Designing an antibody Fv against Mini-ribonuclease 3

The target is Mini-ribonuclease 3 from a Clostridiales bacterium. All structures here are modeled, and every effect on binding is a prediction drawn from them.

Target sequence: MNKTISKAEARNYSALQLAFIGDAVYNLVMRLHSLQEGKGLRAMHMRTTGRVNAVAQSKALKTLEGLLDEEELDIVRRGRNAHPRHQAPRSATTAQYCASTGFEALIGYHYLTGQTDRLRELFTYLQTHTGE

Starting design: VH: QVQLVQSGAEVKKPGSSVKVSCRASGGTFNTPIISWVRQAPGQGLEWMGGIFTLRQIAHYAQKFQGRVTITADASTSTAYMELSSLRSEDTAVYYCARDPEPDGNFFFNLNIAFAYWGQGTLVTVSS VL: AIRMTQSPSSVSASVGDRVTITCRASQSIGRYLAWYQQKPGKAPKLLIYSASNLQSGVPSRFSGSGSGTDFTLTISSLQPEDFATYYCQQTKILPFTFGPGTKVDIK

Computed backbone of the complex, before any changes:
């Protein structure tokens, strides 16, 4: 379906570039989930927004951390450390915003390298372990 | 298309253990979760636990925590459930079950539902 | 764990009757609910996933509805082969708990 790149090529991108891709991928997946839930368009928008914001992504990363291997933890760390201090969203701390960047970098990395089975596993784990 | 074939019936003594296998054929082993469900005679369905197959992460219902071990081997497309310290009330049919095959149109599928079931394995625990 | 209940526990009905089975979750599960049919001596068979989506190969007389905590399985015109026990199951949060079942018998 999509052309993938090697892990070495993916690591040559900056963590912010990986997160840029991961943001789009995660938004697409959360929108697809909302569509499958059968709610009206307003509810779909609210559900997606509630799942993709920095606070929600920070919680998602915390849920996944015990499952990540050393390679994945390295990608997450690069994303957490990629920002100089800058403005976080109104409802998020700087730590939450940096964690969300780590989370998105992980998703972008797996997407670009074709690790779609791993992405499905991570998203399924999140779905089944979040009570919210 | 996917078929789940379980190991044969077993008769066990109290205090022993049983290990039931579940082999997938006719498709890939590619599912996030494989689950084990039991049904005692005349009773309802009871979810025991499941395993995320890629990283071998198992989750158990509280009732079975400490007595059940669920594993999977992707190279042989086989999942296993081991129940220890058997008692007579563990007499039941044990099923493996899993989600449908991934849809190529989605990276993630919200229809977690047991589309495929093994034929069941009767485990009888008696003195 | 999320507790699932079903009502009624059993129902006697005639061929051609409309049968309605309800399932209730102890907390909101959105649309993460499946319905299964089980005949004696057989493995359960998936009928409905995601609360209302008909599984491939399942007759259109079966339908599901609901979201949140309250769900319904409907058989619009009961057939002889529909005498079975029906289970709901939530699949939102592990453990994936089942309801206690509803037995549908011929009157």

Numbering runs sequentially along each chain, without an antibody numbering scheme. Binder residues are labeled heavy-chain or light-chain; all others belong to the target.

The starting design sits mainly on the target's C-terminal helix. In CDR-H2, heavy-chain Phe52 lies against Glu121, Thr124, Tyr125 and His129, while heavy-chain Arg55 forms salt bridges with Asp69 and Glu72. CDR-H3 reaches Val29, His33 and Arg120, and the light chain meets Gln36, Glu37, Gln127 and Thr128.

Mutant 1. Applied to this binder, heavy-chain Phe52Pro and light-chain Arg31Pro are predicted to be detrimental to binding. Of the phenylalanine's partners, proline keeps only Glu121, and the light chain loses its hydrogen bonds to the Gln36 and Glu37 backbone. Either loss could matter.

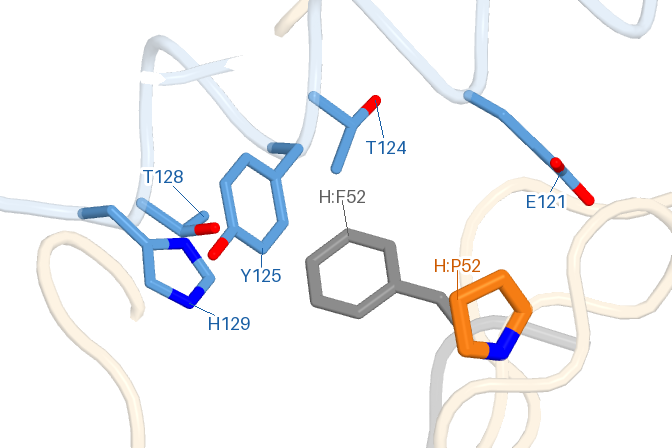
Heavy-chain Phe52Pro near Glu121, Thr124, Tyr125 and His129, with the old side chain gray, the new one orange and target residues blue. Throughout, dashed lines are the polar contacts of just the one model drawn; the discussion ignores those that don't recur across predictions.

Mutant 2. With heavy-chain Phe52His and Thr53His, predicted affinity falls sharply. The threonine only grazed Glu121, and the more polar histidine may be a poor substitute for phenylalanine's packing, but no reliable pose emerges to test this.

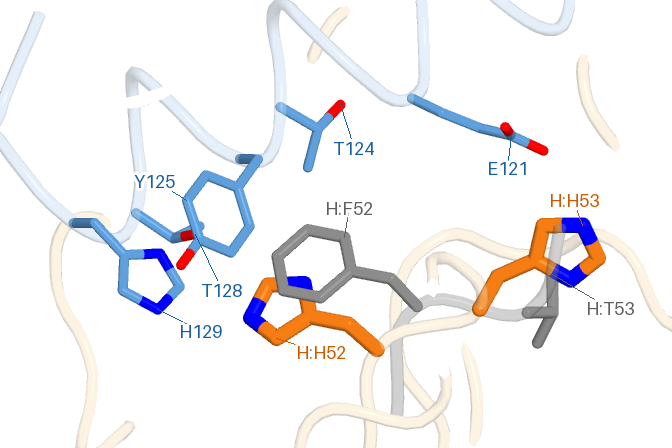
Heavy-chain Phe52His and Thr53His near Glu121, Thr124, Tyr125 and His129.

Mutant 3. For heavy-chain Ile33Val with Leu54Arg, the computed result is a loss relative to the running best. The shorter valine leaves Thr124. The arginine pairs with Asp69 but gives up leucine's packing and backbone hydrogen bond at Glu121, and its charge beside Arg118 may add repulsion.

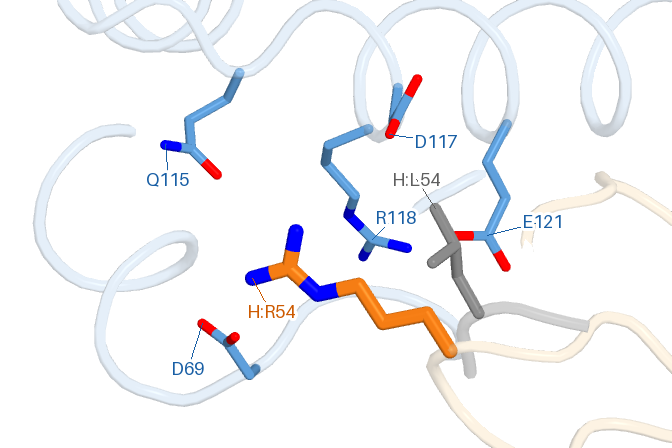
Heavy-chain Leu54Arg near Asp69, Arg118 and Glu121.

Mutant 4. The affinity of heavy-chain Phe52Val with light-chain Ile93Tyr is estimated to be far lower than that of the running best. No dependable pose is available. Valine may be too small to span Glu121 to His129, though tyrosine also adds bulk where isoleucine only brushed the target's tail.

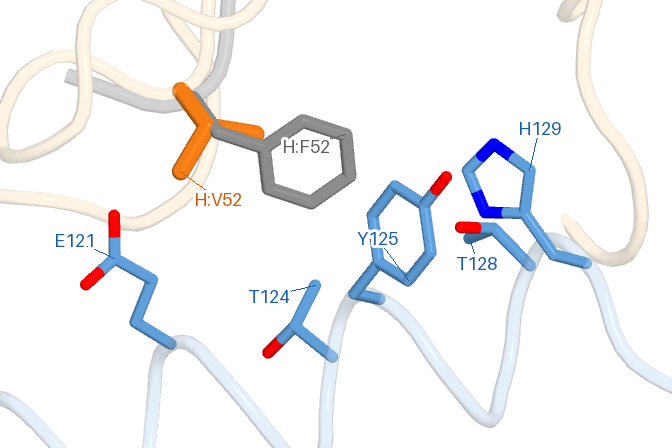
Heavy-chain Phe52Val near Glu121, Thr124, Tyr125 and His129.

Mutant 5. Heavy-chain Gly104Pro and Phe108Tyr improve predicted binding. The tyrosine keeps Val29 and trades Arg120 for Leu32, while neighboring CDR-H3 backbone gains hydrogen bonds to Arg120. Proline hardly touches the target but may stiffen the loop in a useful shape. Both replacements enter the running best.

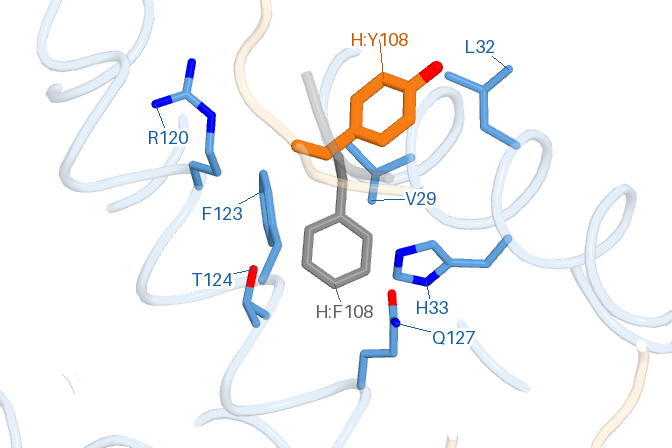
Heavy-chain Phe108Tyr near Val29, Leu32, His33 and Arg120.

Mutant 6. Applied together, heavy-chain Arg55Tyr and light-chain Tyr32Arg are predicted to be beneficial. The new tyrosine gives up the salt bridges but hydrogen-bonds to Glu72 and adds packing with Leu67 and Leu122, suiting a partly nonpolar site. The new arginine keeps Gln127 and leaves Gln36. Either could supply the gain, and both are carried forward.

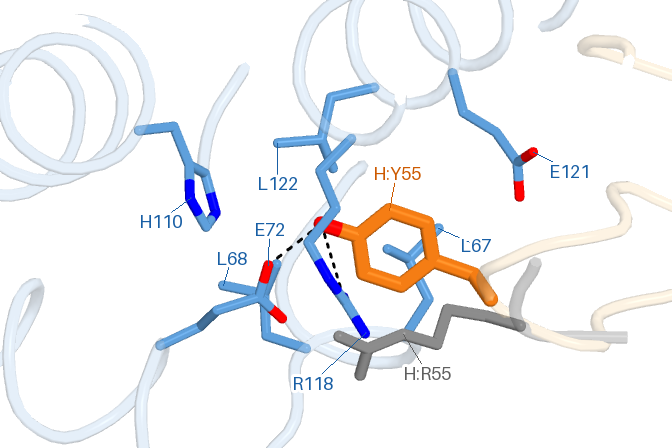
Heavy-chain Arg55Tyr near Leu67, Glu72, Arg118, Glu121 and Leu122.

Mutant 7. With heavy-chain Thr53Ile and light-chain Phe96Asp, modeled affinity drops steeply. The first position loses its backbone hydrogen bond to Glu121, the second loses its packing on Thr128, and heavy-chain Phe52 slips off Glu121 and Thr124. Exchanging a ring for a charge may be especially costly here.

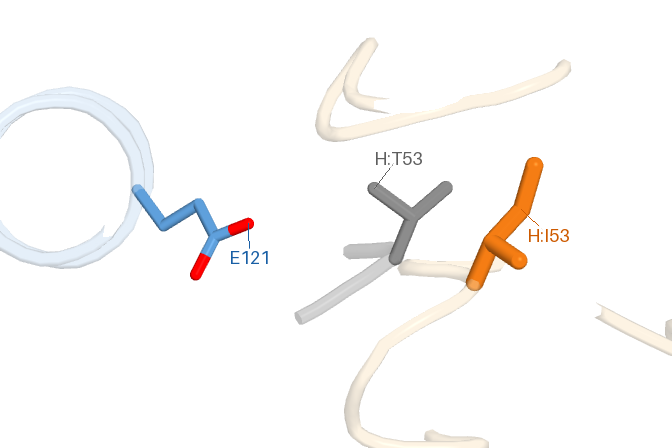
Heavy-chain Thr53Ile beside Glu121.

Mutant 8. For heavy-chain Tyr55Arg with light-chain Lys92Arg, the prediction is parity with the running best, which stays. The heavy-chain arginine recovers the Asp69 and Glu72 salt bridges, perhaps offsetting lost leucine contacts and its closeness to Arg118. The light-chain arginine adds a hydrogen bond to the Gly131 backbone.

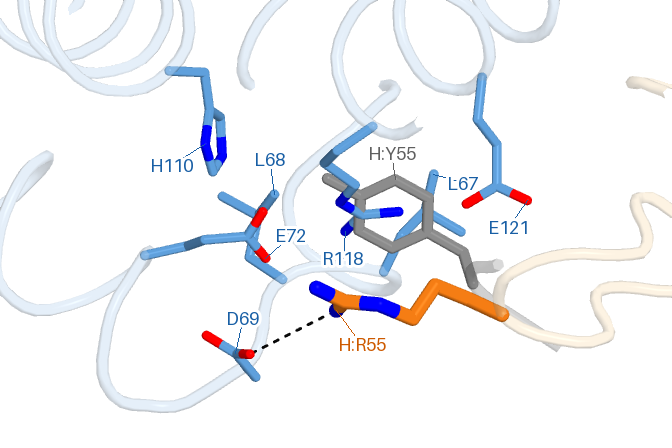
Heavy-chain Tyr55Arg near Asp69, Glu72, Arg118 and Glu121.

Mutant 9. The affinity of heavy-chain Tyr55Arg with Pro102Val is estimated to be close to that of the running best, and neither is kept. Valine rests against Arg120 as proline did, and arginine again swaps packing for salt bridges. This second tie hints that light-chain Arg32 contributed to mutant 6's gain.

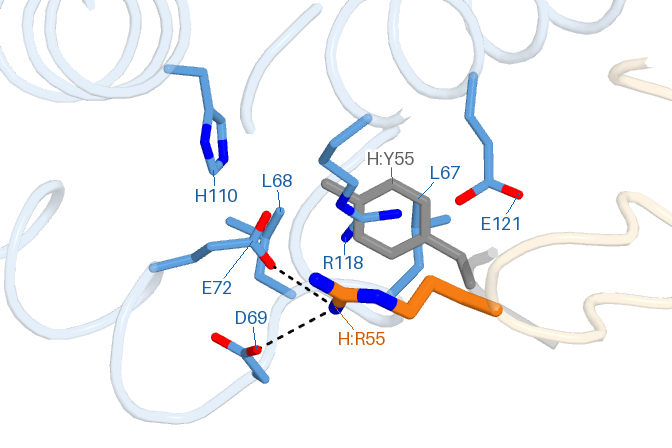
Heavy-chain Tyr55Arg near Leu67, Asp69, Glu72 and Arg118.

Mutant 10. Heavy-chain Pro100Arg and Asn105Trp strengthen predicted binding. The arginine makes no lasting contact, and tryptophan only brushes Leu32, where asparagine brushed Thr116. The benefit may be indirect: heavy-chain Phe106 now packs against Leu28 and Val29, and heavy-chain Thr53 gains a side-chain hydrogen bond to Glu121, although some Arg120 contacts disappear. Both join the running best.

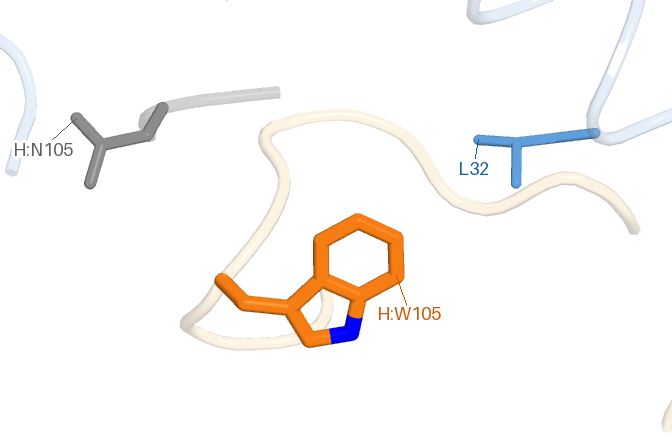
Heavy-chain Asn105Trp beside Leu32, with the old binder laid onto the new pose.

Mutant 11. Applied to the running best, heavy-chain Asn30Arg and Tyr55Gln are predicted to be strongly detrimental. Arginine loses asparagine's hydrogen bond to Asp117. Glutamine keeps Leu67 and Glu121 but lets go of Glu72, Arg118 and Leu122, plausibly because it offers neither a broad ring nor a positive charge.

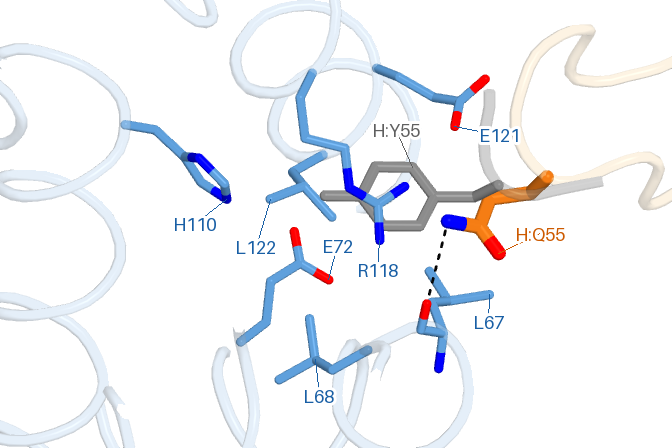
Heavy-chain Tyr55Gln near Leu67, Glu72, Arg118 and Leu122.

Mutant 12. With heavy-chain Pro102Trp and light-chain Ile93Asn, computed affinity falls a long way. Tryptophan still meets Arg120, and asparagine exchanges Gly131 packing for a hydrogen bond to the Thr128 backbone. These changes explain little, though lost heavy-chain contacts with Leu28, Leu67 and Glu121 suggest that the bulky ring disturbs the fit.

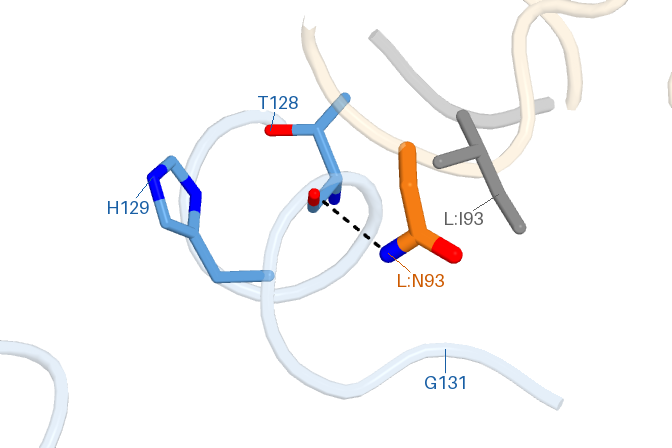
Light-chain Ile93Asn near Thr128, His129 and Gly131.

Mutant 13. For heavy-chain Pro102Val with light-chain Lys92Arg, modeled binding is level with the running best, which stands. Valine's contact with Arg120 is faint, and arginine again hydrogen-bonds to the Gly131 backbone. Both positions seem to tolerate modest changes.

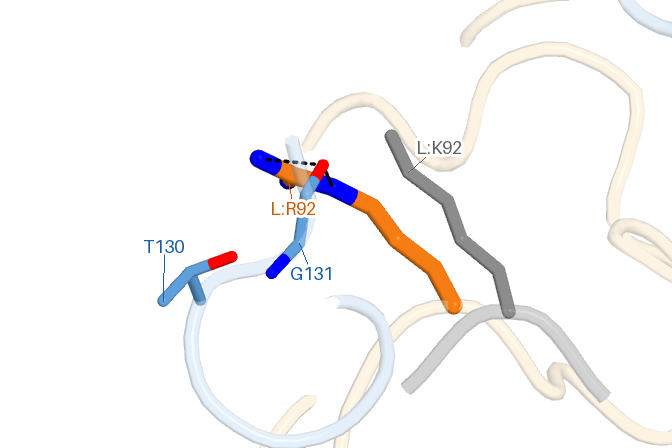
Light-chain Lys92Arg near Thr130 and Gly131.

Mutant 14. The affinity of heavy-chain Phe52Tyr with Tyr55Arg is estimated to be far below that of the running best. Tyrosine retains phenylalanine's packing and adds hydrogen bonds to Thr128 and His129, arginine restores its salt bridges, and heavy-chain Thr53 loses Glu121. Because Tyr55Arg was tolerated in an earlier background, suspicion falls on the added hydroxyl, which may shift the loop.

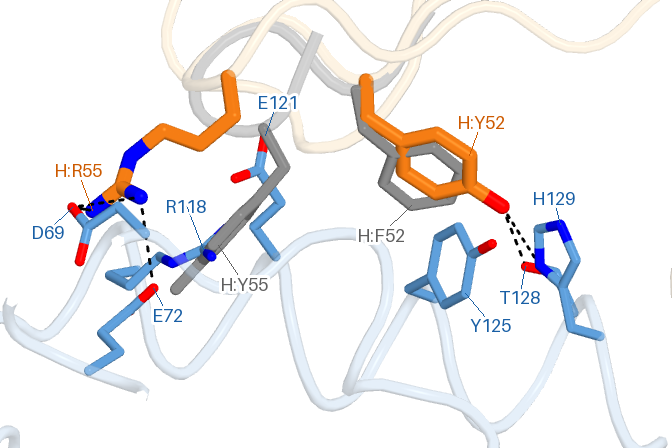
Heavy-chain Phe52Tyr and Tyr55Arg near Asp69, Glu72, Thr128 and His129.

Mutant 15. Heavy-chain Leu110Gly and light-chain Arg31Gly leave predicted binding about the same and are not adopted. Leucine's packing with Leu32, His33 and Gln36 largely disappears, as does arginine's with Gln36. These contacts may be dispensable, or offset by new ones, including a salt bridge from light-chain Arg32 to Glu37.

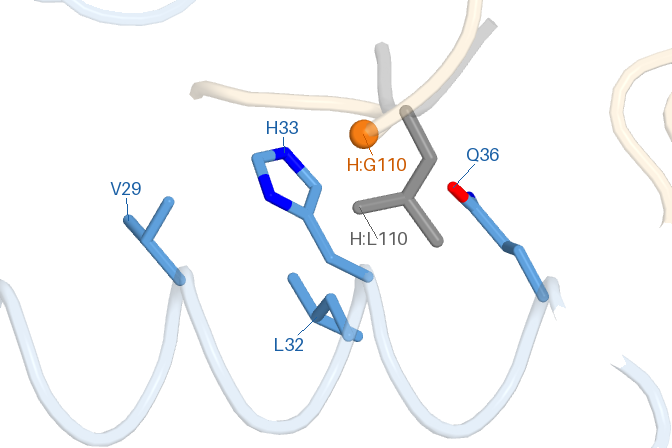
Heavy-chain Leu110Gly near Leu32, His33 and Gln36.

Mutant 16. Applied together, heavy-chain Phe52His and Tyr55Leu are predicted to be very detrimental. Histidine keeps Thr124, Tyr125 and His129 but loses Glu121. Leucine packs with Leu67, Glu121 and Tyr125, yet its side chain cannot hydrogen-bond to Glu72 or Arg118. CDR-H2's hydrogen bonding to Glu121 also thins, which probably contributes.

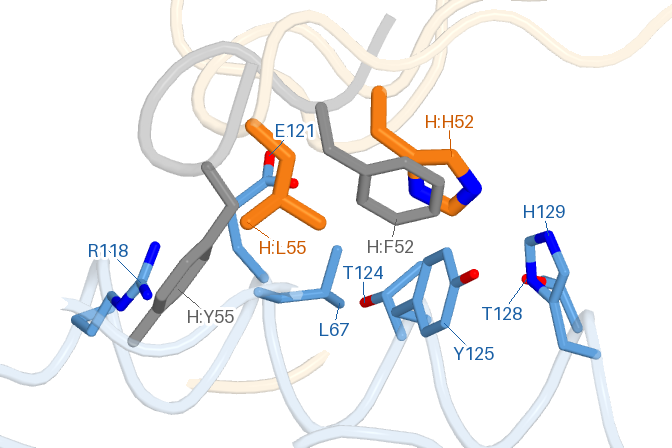
Heavy-chain Phe52His and Tyr55Leu near Leu67, Glu121, Tyr125 and His129.

Mutant 17. With heavy-chain Asn111Asp and light-chain Ile93Ala, predicted affinity holds steady, and the running best is unchanged. The Gln36 hydrogen bond and Gly131 packing go, as does heavy-chain Asn30's bond to Asp117, while light-chain Arg32 gains a bond to the Gln127 backbone. The lost contacts appear secondary.

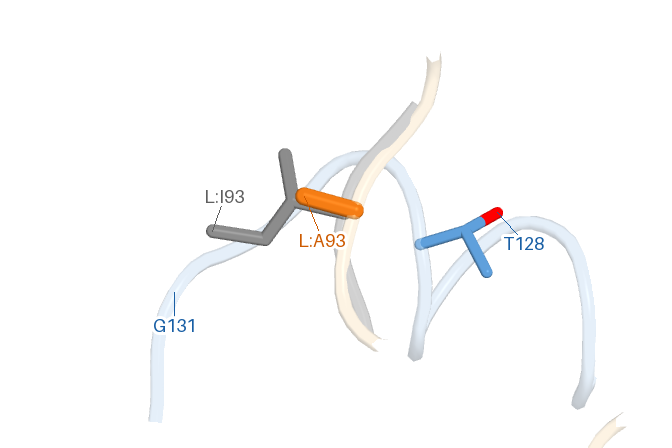
Light-chain Ile93Ala near Thr128 and Gly131.

The overall best is mutant 10, predicted to bind far better than the start, with a confidently modeled interface. It carries heavy-chain Arg55Tyr, Pro100Arg, Gly104Pro, Asn105Trp and Phe108Tyr, plus light-chain Tyr32Arg.

Final design: VH: QVQLVQSGAEVKKPGSSVKVSCRASGGTFNTPIISWVRQAPGQGLEWMGGIFTLYQIAHYAQKFQGRVTITADASTSTAYMELSSLRSEDTAVYYCARDREPDPWFFYNLNIAFAYWGQGTLVTVSS VL: AIRMTQSPSSVSASVGDRVTITCRASQSIGRRLAWYQQKPGKAPKLLIYSASNLQSGVPSRFSGSGSGTDFTLTISSLQPEDFATYYCQQTKILPFTFGPGTKVDIK

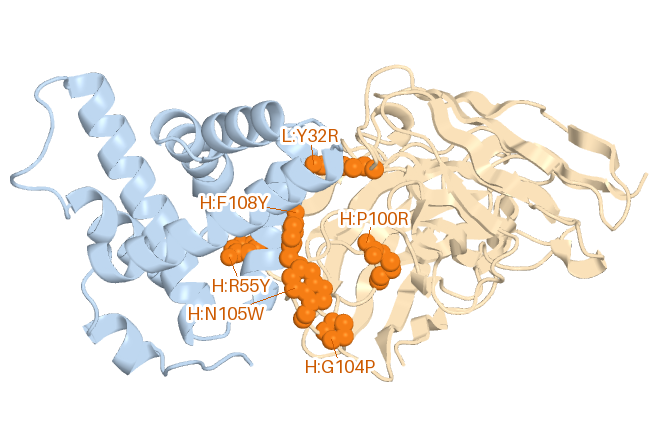
The final complex, with the target pale blue, the binder pale orange and side chains that differ from the start as orange spheres.

The predictions favor a close CDR-H2 fit around Glu121. Keep heavy-chain Phe52 against Thr124, Tyr125 and His129, since every mutant replacing it fares worse, albeit always with a second replacement. Heavy-chain Thr53 and Leu54 hold Glu121, and heavy-chain position 55 appears to need a side chain that engages Glu72, either tyrosine or arginine.

The models also favor aromatic rings at heavy-chain positions 106 to 108, covering the nonpolar surface of Val25, Leu28, Val29, Leu32 and Phe123, with light-chain Arg32 at Gln127 and light-chain Phe96 on Thr128. Contacts with Gln36 and Gly131 look more forgiving. On the evidence of paired replacements, avoid arginine at heavy-chain position 54, glutamine or leucine at 55, tryptophan at 102, and aspartate at light-chain position 96.